# Mutations in a minibinder against a Nostocales LuxR family transcriptional regulator

The target was a LuxR family transcriptional regulator from Nostocales.

Target sequence: MAKTLHSIFEAIAHVETEQELQQALMETISLHFGVHHWGISFIEQQFLTGIEIPEIPAVCLEANPVGSYVVERHAPTHELLVLAPEDWKNFCTRHEHVMTGPIVCDGRLVGTLNFARDPGSPPFNNNDLADLSALCIHLSAKIATLQAKWNMVKPITECPLTARELEIAELVAQGLTNGEIASQLWISQNTVKQSLKRMFKKLGVSARAEMVAKLHQGQILPEH

Starting binder sequence: GKPYIRVQIGSPEVEPERQRVTREYEEKAEEIRKRGGVSRYIELYKALKLYHLKIFKLYQKVFN

The two are predicted to dock like this:
């Protein structure tokens, strides 16, 4: 019986946070699909994190034919449906078999669910693909729900500043002028000035120097 | 243009280290919240960025 697949869908339905989603999937996916590695990739860094982290390099999803298929069709596939048998290792030497499905929210591809099997494992088959397709539908719906709730709550720091305002605050703390901030963020100096005025009100400060002083007051513990 | 992605994976072989890194971040964030003050917003933002960078590097070793 497909108890495992049904129980995966039930577990997903009860999830209310990203941590609960990851835990539910961690307990079930490897057993049901017989995979050694799996993961969810998101196209935009801020989708679930709420921030951009420039130090994390972008990776092109279309760097291999499996990813290209998913991007073009918003449908799952595995390497043997898009490549001749030995050609996959021209793209990946670590994983012998891969299967990827789309995460689609409001008709837009926002990520992928990726499975991999180690050398010596059987290839993915049509039943695996059908199960992945069903899982991607349930997962896409749940992620859309979590995204909607997450956008209503400030997920970054429980703080009154927006993500953009936090970027400006960090640059201010580093000592950048309004002109330097404007240049680095590709916005006008007037936009920076207006943002700072709103930030002063949100933080309860009256001037840039006061904001800088308060931003530094808790950063350093002298004896450490 | 071609989509760009941030890799986030769920591999059993890295799960213990992922949990350790996550716990360390949660403890650091709680310490920052307890200290309070306006500075906590920047400190939490920096801690969150470092956390996600550590997670990315952890999974990069598995898939690269």
């Amino acid at each position: 019986m497909a108890k495992t697949l049904h129980s995966i869908f039930e577990a997903i339905a009860h999830v209310e946070t990203e941590q609960e989603l990851q835990q539910a999937l961690m307990e079930t996916i490897s057993l049901h699909f017989g995979v050694h590695h799996w993961g969810i990739s998101f196209i935009e860094q801020q989708f679930l994190t709420g921030i951009e982290i420039p130090e994390i390099p972008a990776v092109c999803l279309e760097a291999n034919p499996v990813g290209s298929y998913v991007v073009e069709r918003h449908a799952p596939t595995h390497e043997l449906l898009v490549l001749a048998p030995e050609d996959w290792k021209n793209f990946c030497t670590r994983h012998e078999h891969v299967m990827t499905g789309p995460i689609v929210c409001d008709g837009r591809l926002v990520g992928t669910l990726n499975f991999a099997r180690d050398p010596g494992s059987p290839p993915f088959n049509n039943n695996d693909l059908a199960d992945l397709s069903a899982l991607c539908i349930h997962l896409s719906a749940k992620i859309a729900t979590l995204q909607a709730k997450w956008n209503m709550v400030k997920p970054i720091t429980e703080c009154p500043l927006t993500a953009r305002e936090l970027e400006i605050a960090e640059l201010v703390a580093q000592g950048l002028t309004n002109g330097e901030i404007a240049s680095q963020l590709w916005i006008s100096q007037n936009t920076v000035k207006q943002s700072l005025k709103r930030m002063f009100k949100k933080l309860g400060v009256s001037a840039r120097a006061e904001m800088v002083a308060k931003l530094h007051q808790g950063q350093i513990l002298p004896e450490h | 243009g071609k989509p760009y992605i941030r890799v986030q994976i769920g591999s059993p072989e890295v799960e213990p280290e992922r949990q350790r890194v996550t716990r360390e971040y949660e403890e650091k964030a709680e310490e920052i919240r307890k200290r309070g003050g306006v500075s906590r917003y920047i400190e939490l933002y920096k801690a969150l960025k470092l956390y996600h960078l550590k997670i990315f590097k952890l999974y990069q070793k598995v898939f690269n």

All structures and outcomes described here were computed predictions, not experimental measurements.

## K2->R/V38->E

Under K2->R/V38->E, the predicted interface was weaker than that of the starting design, which remained the reference. Binder loop residue K2 had contacted target C60, and V38 had rested against target L203 and K214. The mutant could not be placed reliably, so its contacts were unknown.

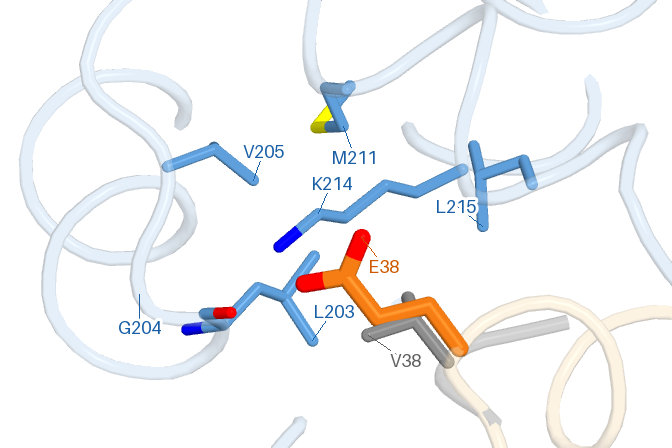
V38->E near target L203, K214 and L215, with the variant overlaid on the earlier pose (old side chain gray, new orange, target residues blue). Only one of the repeated predictions is pictured each time, with dashes for its possible hydrogen bonds; the description keeps to bonds found in a majority of the models.

## Q8->D/V38->K

Following Q8->D/V38->K, the complex showed impaired predicted binding and no dependable pose. Binder strand residue Q8 had only grazed target I40 and S41. Both charged replacements of V38 may have suited nonpolar target L203 poorly, but neither was tested alone.

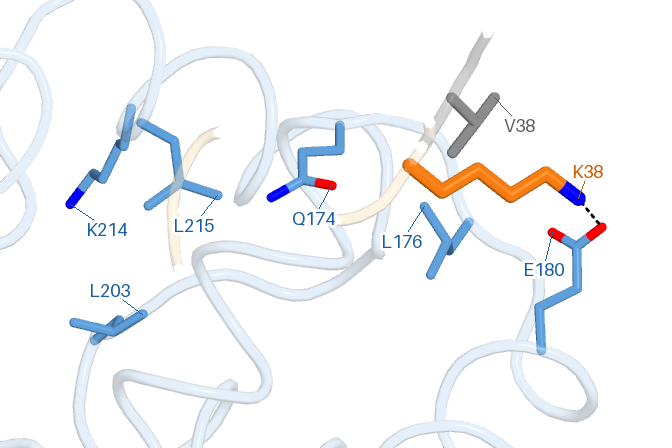
V38->K near target L203, K214 and L215.

## K49->Y/F63->Q

K49->Y/F63->Q yielded a binder predicted to be looser. In the binder's second helix, K49 had contacted target I51 and I53 and formed a salt bridge with E170, while F63 lay against target H37. Losing either the charge or the ring could have mattered, but the new pose was uncertain.

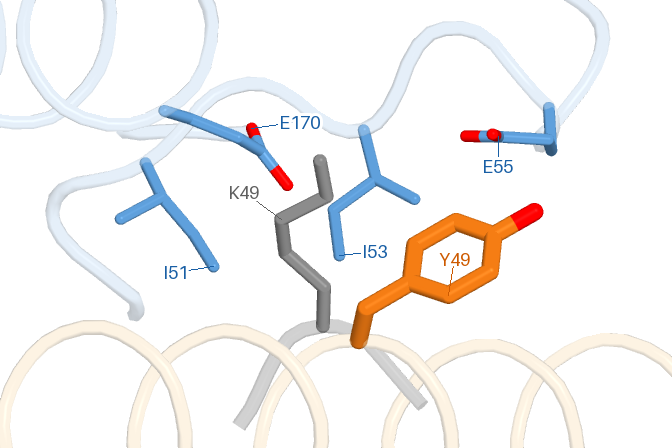
K49->Y near target I51, I53 and E170, with the variant overlaid on the earlier pose.

## L53->A

For predicted binding, L53->A was detrimental. Binder L53, in the second helix, had leaned on target E55 and I56. Alanine was probably too short to replace it, although no reliable pose was available to confirm this.

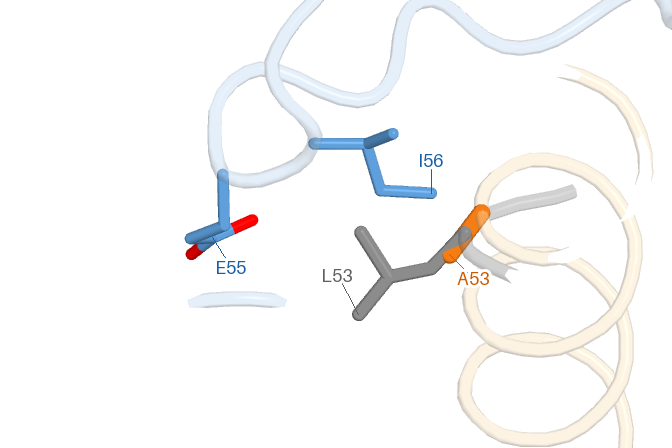
L53->A near target E55 and I56.

## P3->E/Y59->F

Against the reference, P3->E/Y59->F was predicted to bind far better, and it became the new reference. Binder strand residue E3 kept proline's contact with target I43 but lost those with L61 and V71. In the second helix, Y59 had skimmed target Q22, whereas F59 settled on target G39. Glycine leaves backbone exposed, which plausibly suited a nonpolar ring.

Elsewhere, binder R6 gained a salt bridge with target E18, and binder Q8 engaged the E18 backbone and Q22. The contributions of the two mutations were not separated.

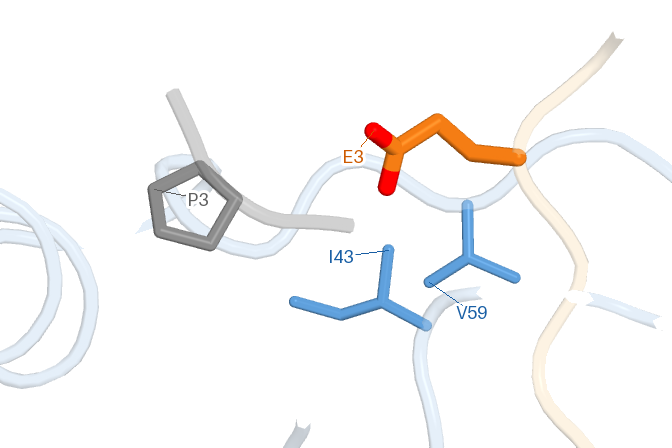
P3->E near target I43 and V59, with the old binder overlaid on the new pose.

## Q8->L

The result of Q8->L was improved predicted binding, and the mutation was carried forward. Binder Q8 had hydrogen-bonded to the target E18 backbone and touched L21, Q22 and W38. L8 gave up that bond, kept its backbone pairing with target I40, and nestled among E18, L21, W38 and I40. This largely hydrophobic site probably suited leucine better than an amide. Binder R6 also gained contact with target W150.

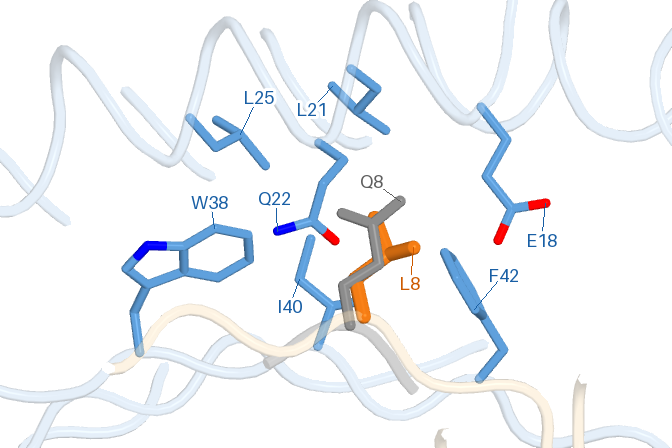
Q8->L near target E18, L21, W38 and I40.

## K46->H/F63->Q

Under K46->H/F63->Q, the modelled interface became far weaker, and both mutations were discarded. In the second helix, H46 hydrogen-bonded to target E170, which lysine had scarcely reached. However, binder F63 had covered target H37, W38, G39 and N114, whereas Q63 only brushed R94 and H95. The pose shifted, and binder F59 left target G39. Both designs containing Q63 fared worse, suggesting that the ring mattered, though neither isolated it.

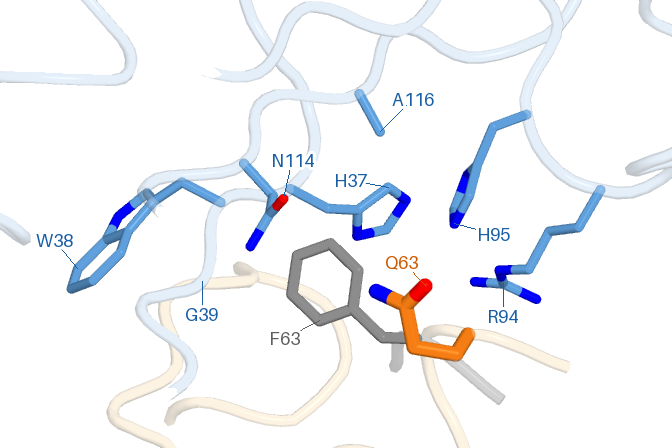
F63->Q near target H37, W38, G39 and N114.

## I9->F/Y41->W

Following I9->F/Y41->W, predicted binding was severely impaired. Binder strand position 9 kept its backbone hydrogen bond to target Q22. In the second helix, W41 lost tyrosine's hydrogen bond to the target E158 backbone and exchanged contact with L166 for I156 and P160. Binder F59 and F63 lost target G39 and N114, respectively, so the added bulk may have disturbed packing elsewhere.

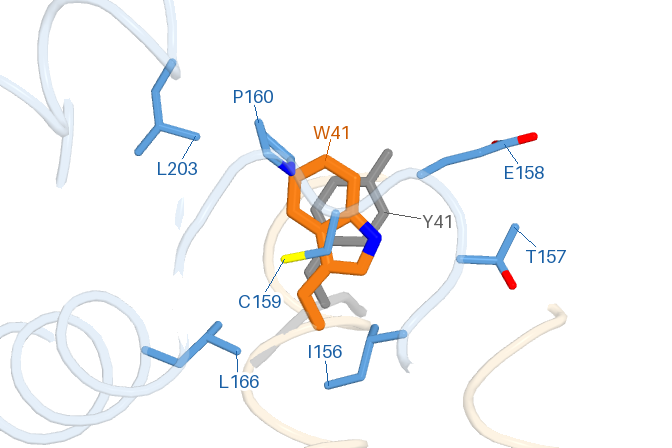
Y41->W near target I156, E158, P160 and L166.

## K46->A/L53->I

K46->A/L53->I yielded a binder predicted to be about equivalent to the reference, and it was not retained. Binder K46 and L53 had made only marginal contact with target E170 and I53, respectively. Neither replacement held a steady contact, so there was apparently little to lose in this pose.

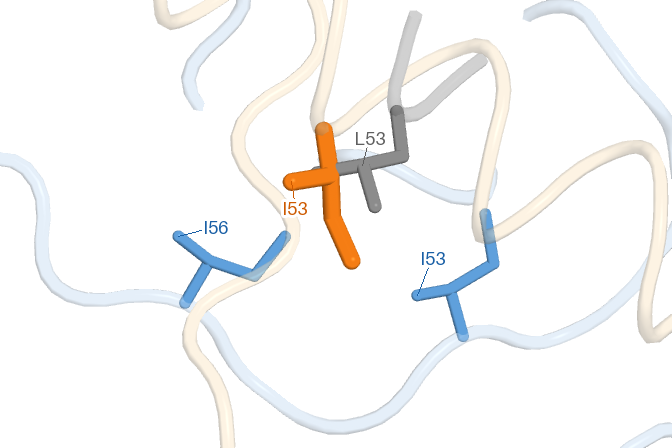
Binder L53->I near target I53 and I56.

## E3->V/I42->L

For predicted binding, E3->V/I42->L was roughly neutral, leaving the reference unchanged. Binder position 3 touched the target only lightly with either side chain. In the second helix, L42 kept contact with target E170 and traded L166 and A169 for L215, plausibly an even exchange of nonpolar contacts.

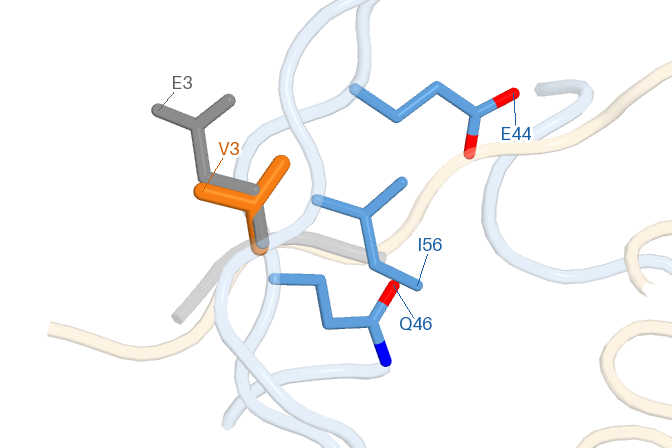
E3->V near target E44, Q46 and I56.

## E43->R/F59->I

Against the reference, E43->R/F59->I was predicted to bind far worse. Binder position 43, in the second helix, had no stable target contact before or after. I59 lost phenylalanine's contact with target G39, the pose moved, and binder R6 lost its backbone pairing with target F42 and its salt bridge with E44. A branched side chain may have substituted poorly for the flat ring, although the charge reversal could also have contributed.

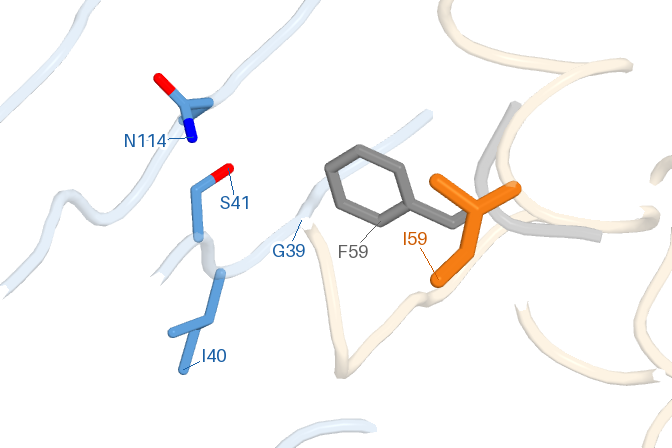
F59->I near target G39, I40, S41 and N114.

## E3->F

E3->F left predicted binding essentially unaffected and was not adopted. Like glutamate, binder F3 only skirted target E44, Q46 and I56. Similar outcomes with glutamate, valine and phenylalanine suggested that this side chain contributed little in this pose.

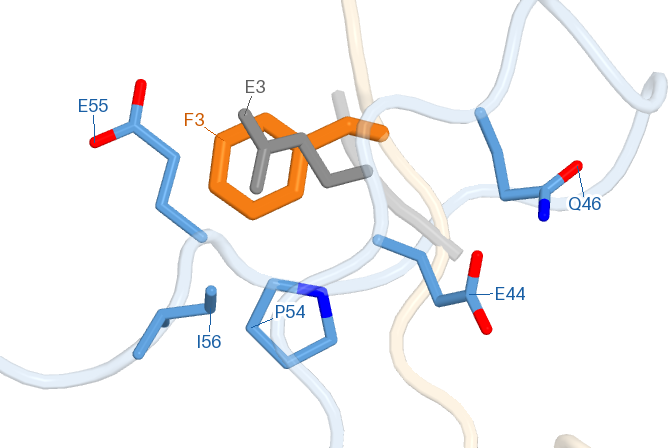
E3->F near target E44, Q46 and I56.

## L48->R/H52->D

Under L48->R/H52->D, the predicted interface became stronger, and this design became the reference. In the second helix, L48 had lacked a lasting contact, whereas R48 formed a salt bridge with target E18. Binder H52 had grazed E18, while D52 sat near the like charge of target E44.

The pose shifted, and binder E3 gained hydrogen bonds to target Q45 and the A58 backbone. The new interactions may have outweighed any repulsion, but neither mutation was tested alone.

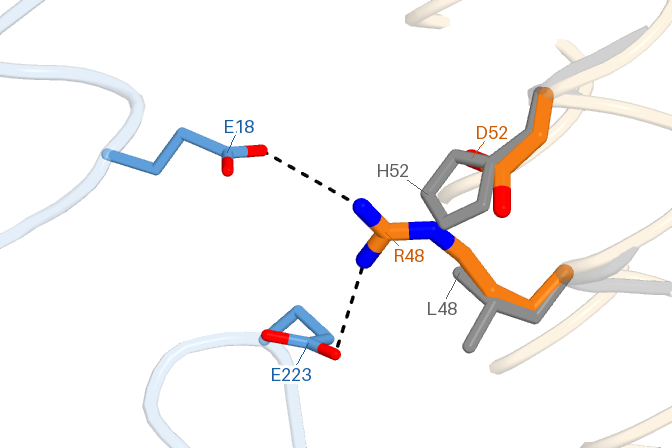
L48->R/H52->D with target E18 and E223, with the old binder overlaid on the new pose.

## R6->I/L53->Q

Following R6->I/L53->Q, computed binding was greatly impaired. Binder strand residue R6 had formed salt bridges with target E18 and E44 and paired with the F42 backbone, whereas I6 kept only packing against F42. Binder L53 had rested on target P54 and I56, but Q53 hardly reached target I53. The pose changed, and losses of both charge pairing and nonpolar contact may have contributed.

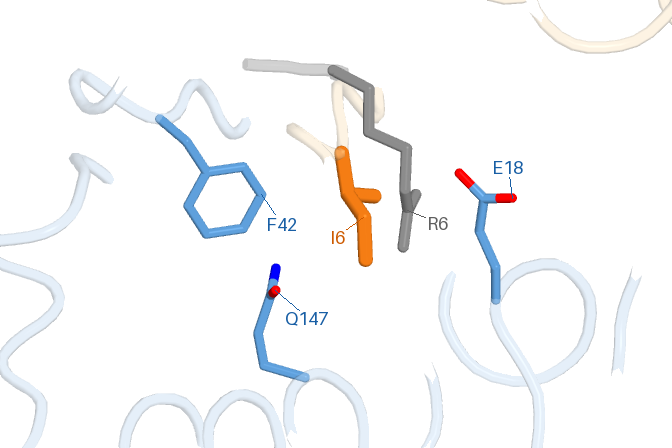
R6->I near target E18 and F42, with the old binder overlaid on the new pose.

## S11->N

S11->N yielded a binder predicted to be far looser. In the loop after the binder's strand, S11 had both hydrogen-bonded to and fitted against target H37. N11 kept only a hydrogen bond. The site may have favored a small residue, but the contacts did not explain so large an effect.

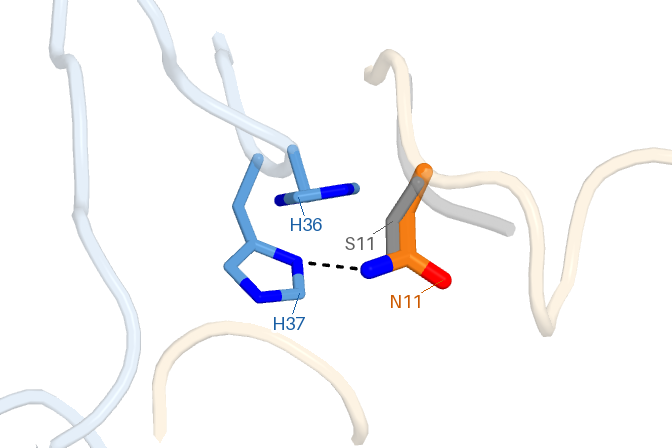
S11->N near target H36 and H37.

## I5->E/L44->M

For predicted binding, I5->E/L44->M was about neutral, and it was not kept. Binder strand residue I5 had contacted target F42, I43, I56, A58 and L61. E5 instead hydrogen-bonded to target S41 and the C60 backbone. In the second helix, M44 reached target L221, where leucine had no steady partner. These gains may have offset the lost hydrophobic packing.

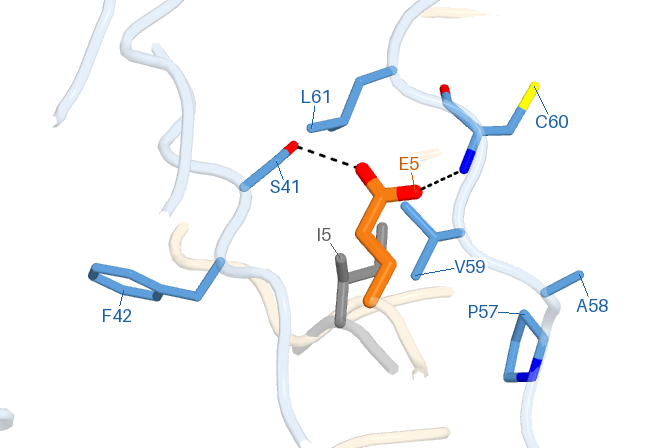
I5->E near target S41, F42, C60 and L61.

## P3->E/Q8->L/L48->R/H52->D/Y59->F

The best design overall carried these five mutations. It was predicted to bind far better than the starting design, and its interface was modelled with confidence.

Final binder sequence: GKEYIRVLIGSPEVEPERQRVTREYEEKAEEIRKRGGVSRYIELYKARKLYDLKIFKLFQKVFN

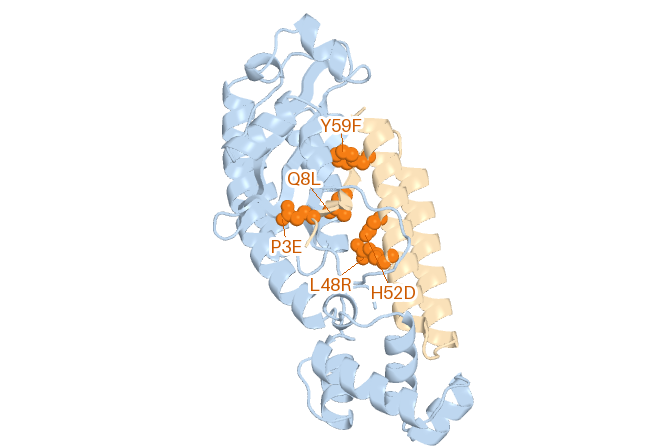
The final complex, with the target pale blue, the binder pale orange and side chains that differ from the start as orange spheres.

The predictions favored a binder strand, spanning positions 2 to 10, that paired with the target backbone from W38 to Q46. Along it, they favored leucine at 8 for the hydrophobic site around target L21, W38 and I40. Arginines at binder positions 6 and 48 complemented the acidic patch of target E18 and E44. Phenylalanines at 59 and 63 covered the surface around target G39, serine at 11 fitted target H37, and a sizeable nonpolar residue at 53 suited the region near target I56. Only positions 8, 11 and 53 among these were supported by single mutations.

Binder position 3 tolerated varied side chains, and positions 5, 42, 44 and 46 tolerated particular paired mutations. The predictions disfavored alanine at 53 and asparagine at 11, as well as designs that removed R6 or either phenylalanine, placed a charge at 38, or enlarged positions 9 and 41 together.